Q: A phenylalanine stands out on one helix of the target, with a second beside it and acidic residues on either side. What protein is this, and what faces it?

A: The target is a CHAD domain-containing protein from a Thermoprotei archaeon, faced by an 83-residue minibinder. The structures and outcomes here are all computed predictions, with no experimental check.

Q: These are the starting sequences.

Target: MEPGLLRDLEEAVHRHSTLIRIGRRALIKLRYNSSELPHAVQAFRRLGRERRRLINVMRNMLSYATYIPQNLAENIDALTFFVYEVSVNEERELLRRLSYVVRKQGIELDEELRSELLEQALREVEELERVSRELLSRVKG

Binder: MKDLTFEEFLEEFREFKRKYRKAPFLERQKLFKKFLELLKKFRNPEAGKEFLKYLKDKYSDDDEFFMAIYRRFKKIFEEKNKE

In silico complex, binder last:
């Protein structure tokens, strides 16, 4: 396995974590001012793009025919553990908060946007959980 | 250190926090995993309750570090209490 693949994973995990924080801050602003909705939508769309990128990076790691090299296993384990134990749960919390804040502010999302930001996002978070769980089982350390 | 007092637990947390704050992203995840594994082995419910209160009093809802630690520890504590 190439050293660049570990770097790709680290960068994807870090970017995804950053977008979770951005999404959280966007929801705080939306809770106090409904005119922040376009900003929140943009933040959640960016988060979705980075989530899908992270899923693809993890799938790429799983597609190798050989086991994960031992010299990289601890690093891959730590990054993947963070995704499985923290990031997935943070995303579920964000989706719950988005639904709550939108309702509390009296915001009516059209069906396409609601499907994208809530239903599709939840399915993707479940996939991220599944892929990260599988990658954790493949690392030996 | 199978059963920790609240003060022993706080010392472990302070050590973790000092290292975590100064570490680059990858090393932060290694440190976080080690601390969370310690929390999963923690069997003292009184100290756990005090630790949750300490976190809530010390950090705000928008602190990324607090949110990660608080939520994970609260979940672990709640799972132990369902038995």
């Amino acid at each position: 396995m190439e050293p660049g693949l570990l770097r790709d994973l680290e960068e994807a995990v870090h970017r995804h974590s950053t977008l979770i924080r951005i999404g959280r801050r966007a929801l705080i602003k939306l809770r106090y001012n409904s005119s922040e909705l376009p900003h929140a939508v943009q933040a959640f769309r960016r988060l979705g793009r980075e989530r899908r990128r992270l899923i693809n990076v993890m799938r790429n790691m799983l597609s190798y025919a050989t086991y994960i090299p031992q010299n990289l296993a601890e690093n891959i384990d730590a990054l993947t553990f963070f995704v499985y134990e923290v990031s997935v749960n943070e995303e579920r919390e964000l989706l719950r908060r988005l639904s709550y804040v939108v309702r509390k502010q009296g915001i009516e999302l059209d069906e396409e946007l609601r499907s994208e930001l809530l239903e599709q996002a939840l399915r993707e978070v479940e996939e991220l959980e599944r892929v990260s769980r599988e990658l954790l089982s493949r690392v030996k350390g | 250190m199978k059963d920790l007092t609240f003060e022993e637990f706080l010392e472990e947390f302070r050590e973790f926090k000092r290292k975590y704050r100064k570490a680059p992203f990858l090393e932060r995840q290694k440190l976080f995993k080690k601390f969370l594994e310690l929390l999963k082995k923690f069997r003292n419910p009184e100290a756990g309750k005090e630790f949750l209160k300490y976190l809530k009093d010390k950090y705000s809802d928008d602190d990324e570090f607090f949110m990660a630690i608080y939520r994970r520890f609260k979940k672990i504590f709640e799972e132990k209490n369902k038995e």

Where do they meet?

A: That phenylalanine is the target's Phe81, next to Phe82. Binder helix 2 runs past them, while helix 4 reaches charged residues nearby. Every substitution is in the binder, and each mutant is compared with the template, the best design so far.

Q: What does R72H do? Arg72, on helix 4, forms a salt bridge with target Glu85 and hydrogen-bonds to its backbone.

A: Computed binding stays about level, so the template stands. His72 still rests against Glu85, but both bonds disappear, as does the bridge from binder Lys40. Those bonds seem dispensable here.

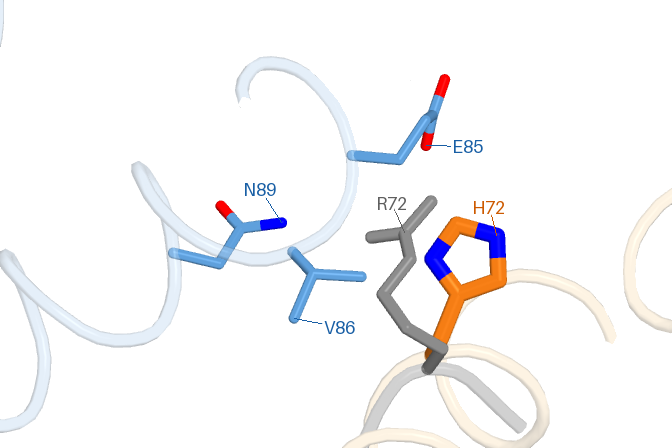
R72H near target Glu85, Val86 and Asn89, with the old side chain gray, the new one orange and target residues blue. These views use one predicted model apiece and draw its polar contacts as dashes; a bond that most other predictions lack is treated as absent in the text.

Q: And L36E, where helix 2's leucine lies against target Phe81?

A: It is expected to hurt. Glu36 still reaches Phe81 but brings negative charge near target Glu85, which loses its bridge to binder Lys40. Charge beside an aromatic ring, plus repulsion, probably explains it.

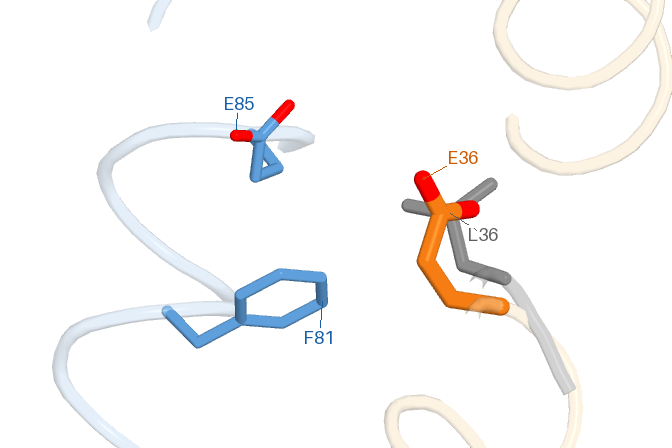
L36E with target Phe81 and Glu85.

Q: Suppose K30E joins R72E. Lys30, on helix 2, touches target Glu74, Asn75 and Ala78, hydrogen-bonding to Asn75, while Arg72 pairs with Glu85.

A: That is a large predicted loss, and the binder cannot be placed reliably. Both reversals plausibly repel this acidic surface, though their shares are unknown.

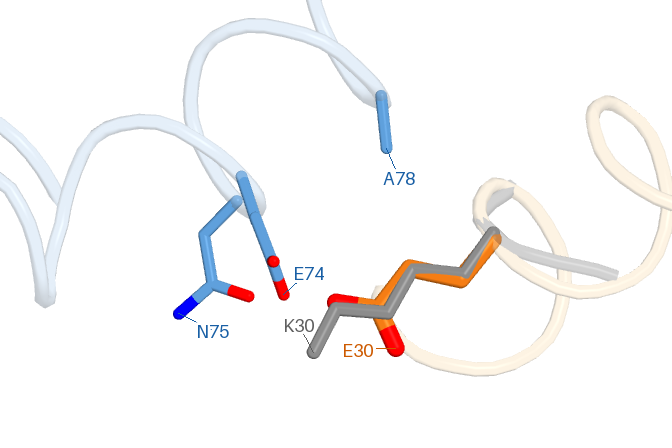
K30E with target Glu74, Asn75 and Ala78.

Q: What about F65I with K75Q, on helix 4? Phe65 has no consistent target contact, and Lys75 only grazes target Asn89.

A: The mutant comes out ahead in the prediction and becomes the template. Ile65 meets target Phe82, and Gln75 hydrogen-bonds to Asn89. Either the nonpolar contact or the pairing of amides could be responsible.

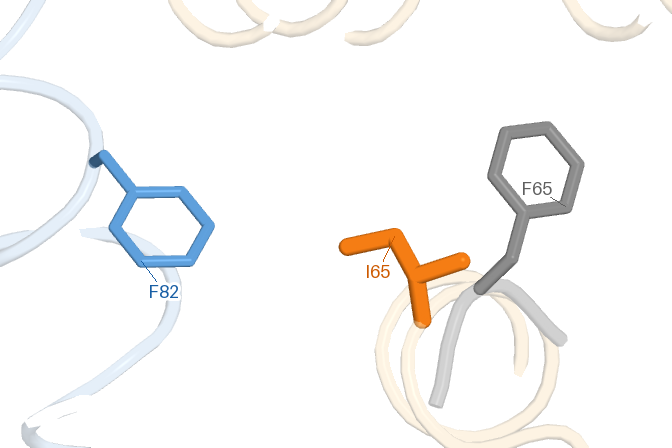
F65I with target Phe82.

Q: How does L26H fare? Leu26, on helix 2, sits against target Asn75 and Leu79.

A: Computed binding goes down. His26 leaves both and merely brushes target Glu10, suggesting that a polar ring cannot replace leucine's nonpolar fit.

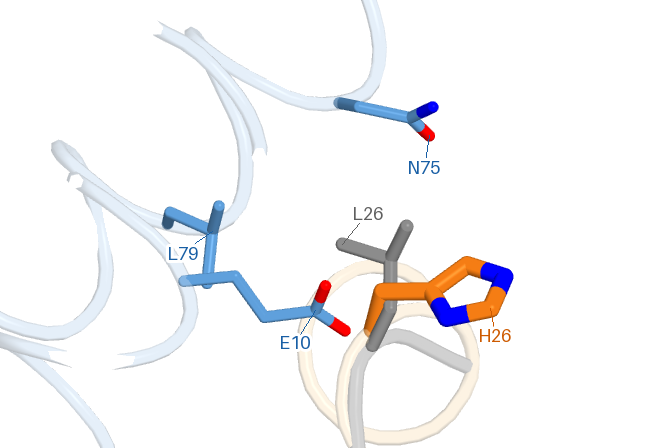
L26H with target Glu10, Asn75 and Leu79.

Q: Take K40H, at helix 2's salt bridge to target Glu85.

A: The prediction is essentially unchanged, and the template keeps Lys40. His40 hydrogen-bonds to Glu85, which may be an adequate replacement. Elsewhere, binder Glu64 gains a bridge to target Arg21.

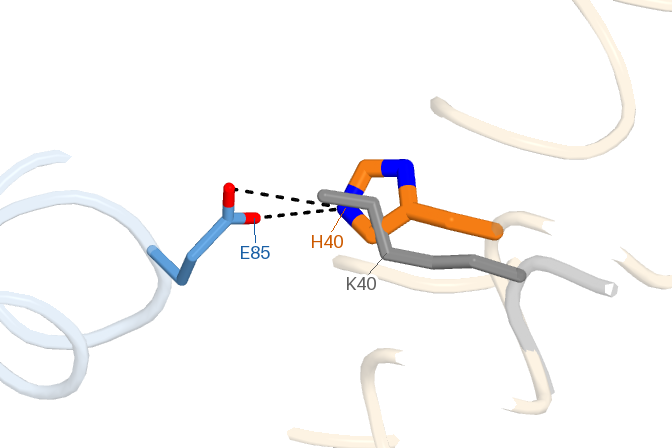
K40H with target Glu85.

Q: What of K30L, at the lysine touching target Glu74, Asn75 and Ala78?

A: It underperforms in silico. Leu30 keeps Glu74 and Ala78 but loses Asn75. Leucine offers neither a side-chain hydrogen bond nor positive charge, and either absence may matter.

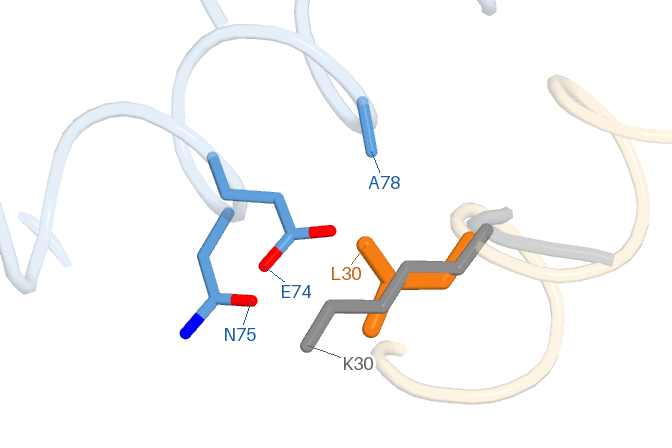
K30L with target Glu74, Asn75 and Ala78.

Q: Gln29, on helix 2, contacts target Ala78 and Phe82. What happens with Q29E?

A: Computed binding falls sharply. Glu29 touches the same two residues, so contacts alone don't explain it. Burying a charge against nonpolar side chains is the likely cost.

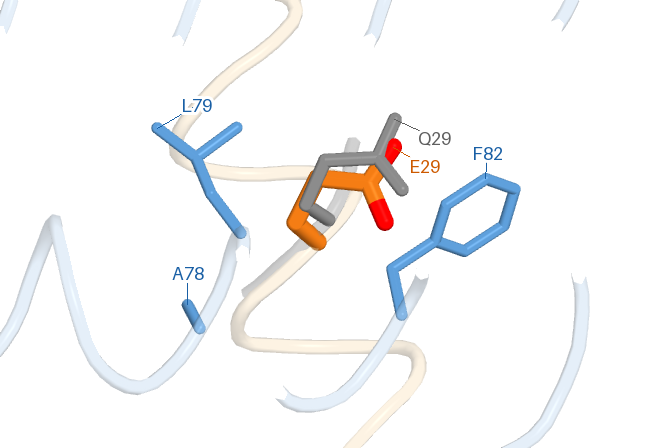
Q29E with target Ala78, Leu79 and Phe82.

Q: And Q29I, at that same spot, with R71K? Helix 4's Arg71 bridges to target Glu90, touches Glu93 and lies near the like charges of Arg24 and Arg97.

A: The pair comes out behind in the prediction. Ile29 retains Ala78 and Phe82, Lys71 keeps only the Glu90 bridge, and binder Phe25 loses target Glu10 and Leu79. Isoleucine's branching may fit poorly, or arginine's reach may be missed.

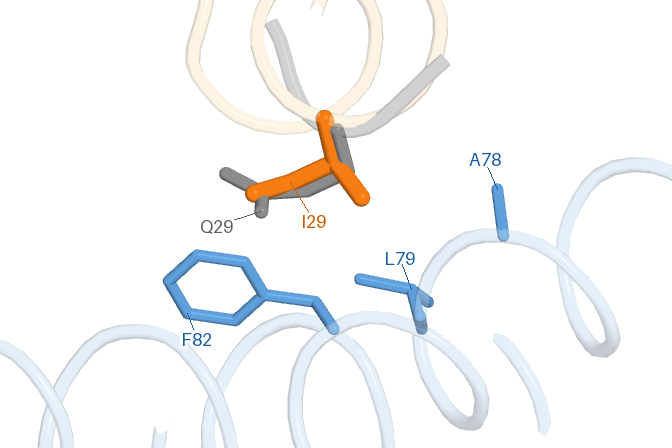
Q29I with target Ala78, Leu79 and Phe82.

Q: In this template, Leu36 touches both Phe81 and Glu85 on the target. What does L36K bring?

A: A large predicted loss. Lys36 keeps Phe81 and forms a salt bridge with Glu85, but binder Phe32 loses target Phe82. Since either charge fares badly here, the position probably needs nonpolar surface.

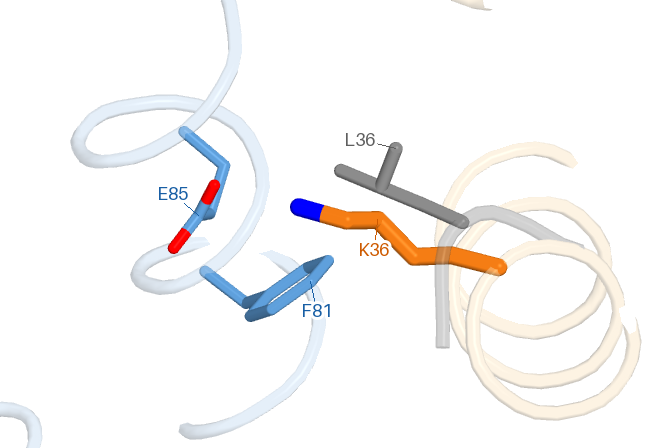
L36K with target Phe81 and Glu85.

Q: Consider F25S with K30T. Helix 2's Phe25 covers target Glu10, Val13, His14 and Leu79, and Lys30 holds its hydrogen bond to Asn75.

A: Together they are expected to hurt. Ser25 makes only a hydrogen bond to Glu10, and Thr30 hardly reaches Glu74 and Ala78. Both smaller side chains give up contact area, so either could account for it.

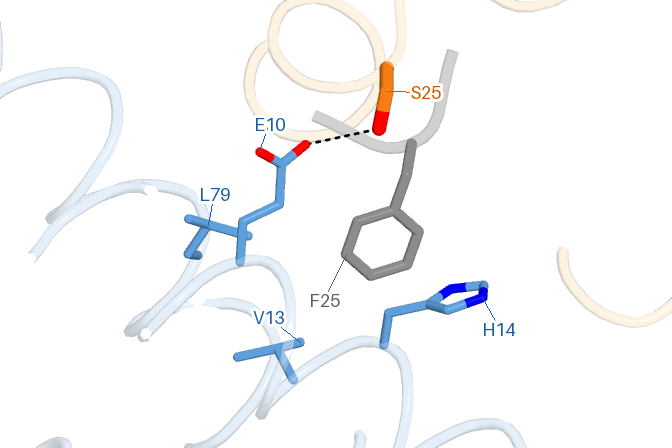
F25S with target Glu10, Val13, His14 and Leu79.

Q: What about Q29M, at the glutamine against target Ala78 and Phe82?

A: Computed binding goes up, and this becomes the template. Met29 keeps both contacts and adds target Leu79. A flexible, unbranched, nonpolar chain seems to fill this patch well.

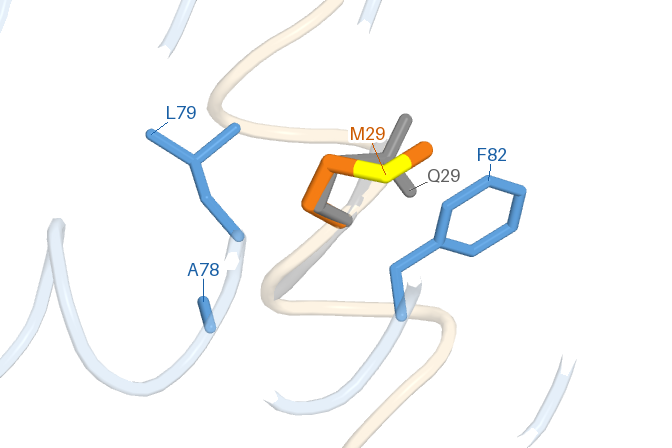
Q29M with target Ala78, Leu79 and Phe82.

Q: Lys33, on helix 2, bridges to target Asp77 and lies along Phe81. How does K33Y compare?

A: It underperforms the template in silico. Tyr33 touches Asp77, Ala78 and Phe81 and hydrogen-bonds to Asp77. The broader contact apparently fails to repay the lost charge pair.

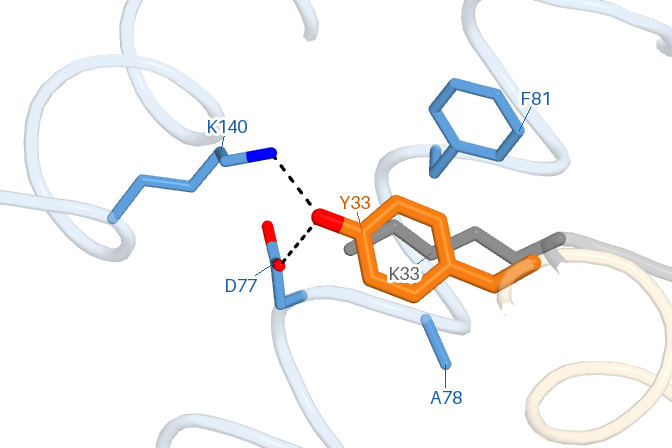
K33Y with target Asp77, Ala78, Phe81 and Lys140.

Q: And E64L with A68L, on helix 4? Glu64 bridges to target Arg21 and Arg24, while Ala68 touches Glu90.

A: The result is a predicted loss. Leu64 touches Arg21 and Leu68 touches Glu90, but both bridges vanish, along with binder Asp61's bridge to target Arg97. Leucines probably suit this charged region poorly, though neither is assessed alone.

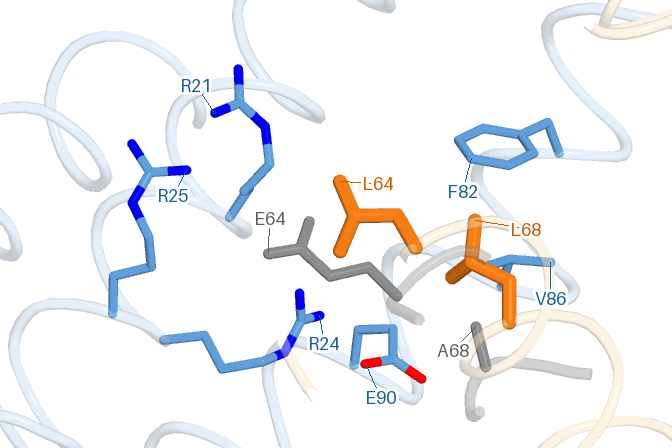
E64L and A68L with target Arg21, Arg24, Arg25, Phe82, Val86 and Glu90.

Q: What does L36F do to the leucine's contact with target Phe81 and Glu85?

A: It outperforms the template in silico and replaces it. Phe36 has the same partners, and binder Lys33 gains closer contact with target Asp77. A broad, uncharged ring plausibly covers Phe81 more fully.

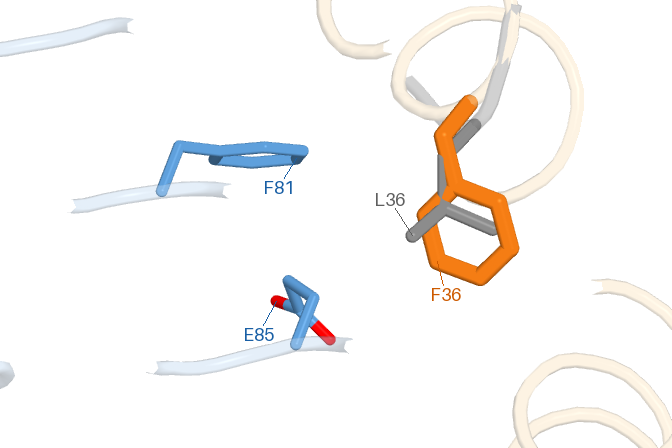
L36F with target Phe81 and Glu85.

Q: Neither Leu38 on helix 2 nor Ile69 on helix 4 consistently touches the target. What comes of L38I with I69M?

A: Computed binding drops. Ile38 still makes no lasting contact and Met69 reaches target Phe82, while binder Lys40 loses target Glu85. The binder's own packing may be disturbed.

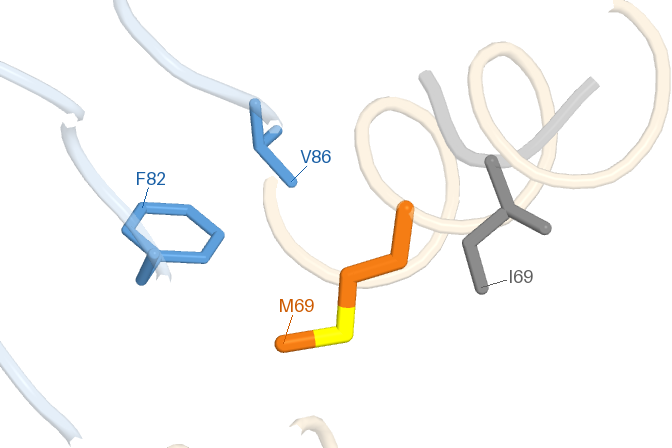
I69M with target Phe82 and Val86.

Q: How about K33W with R72T? Lys33 touches target Phe81 and bridges to Asp77; Arg72 touches Asn89 and bridges to Glu85.

A: The mutant comes out far behind in the prediction. Trp33 spreads over Glu74, Asp77, Ala78 and Phe81, while Thr72 scarcely meets Glu85. Losing two positive charges against an acidic face is a likely cause, though the effects can't be separated.

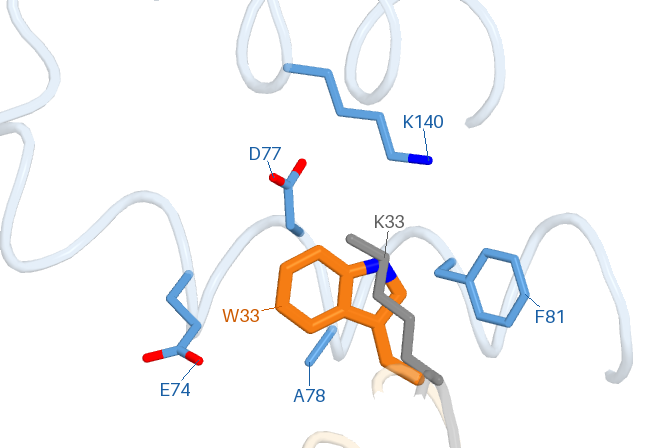
K33W with target Glu74, Asp77, Ala78, Phe81 and Lys140.

Q: And I69M alone, at the isoleucine with no stable target contact?

A: It is expected to hurt badly. Met69 makes no stable contact here either, and Asp61, in a binder loop, loses target Arg24 and Arg97. The cause is unclear, but with both Met69 mutants behind, Ile69 may help position helix 4.

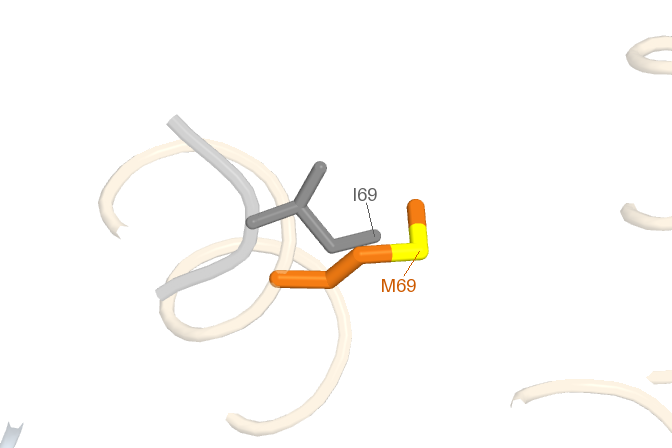
I69M, with no target residue near enough to be drawn.

Q: Which design is best overall?

A: The one carrying Q29M, L36F, F65I and K75Q. Its computed binding is far above the start's, and its interface is predicted with confidence, although Gln75's hydrogen bond no longer appears.

Final binder: MKDLTFEEFLEEFREFKRKYRKAPFLERMKLFKKFFELLKKFRNPEAGKEFLKYLKDKYSDDDEIFMAIYRRFKQIFEEKNKE

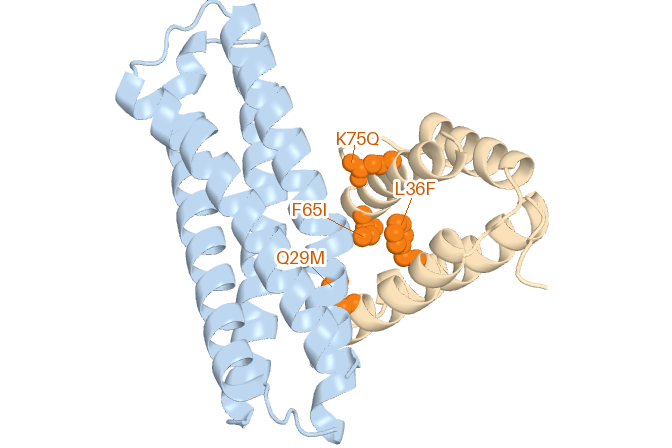
The final complex, with the target pale blue, the binder pale orange and side chains that differ from the start as orange spheres.

Q: What does this target want from a binder?

A: The predictions favor nonpolar cover for the target's Leu79, Phe81 and Phe82. The binder supplies it through Leu26, flexible Met29 and aromatic Phe36, with Phe25, Phe32 and Ile65 also in contact.

Around that core, they favor binder Lys30 near target Asn75 and Lys33 against Asp77. Binder Glu64 facing the target's arginines and Arg71 facing Glu90 look worth keeping, on the weaker evidence of paired substitutions. Near target Glu85, histidine is tolerated at binder position 40 or 72.

They argue against glutamate at binder position 29, either charge at 36, histidine at 26, aromatic rings at 33 and methionine at 69. An extra contact or salt bridge seems of little use when it costs the chemistry that suits the spot.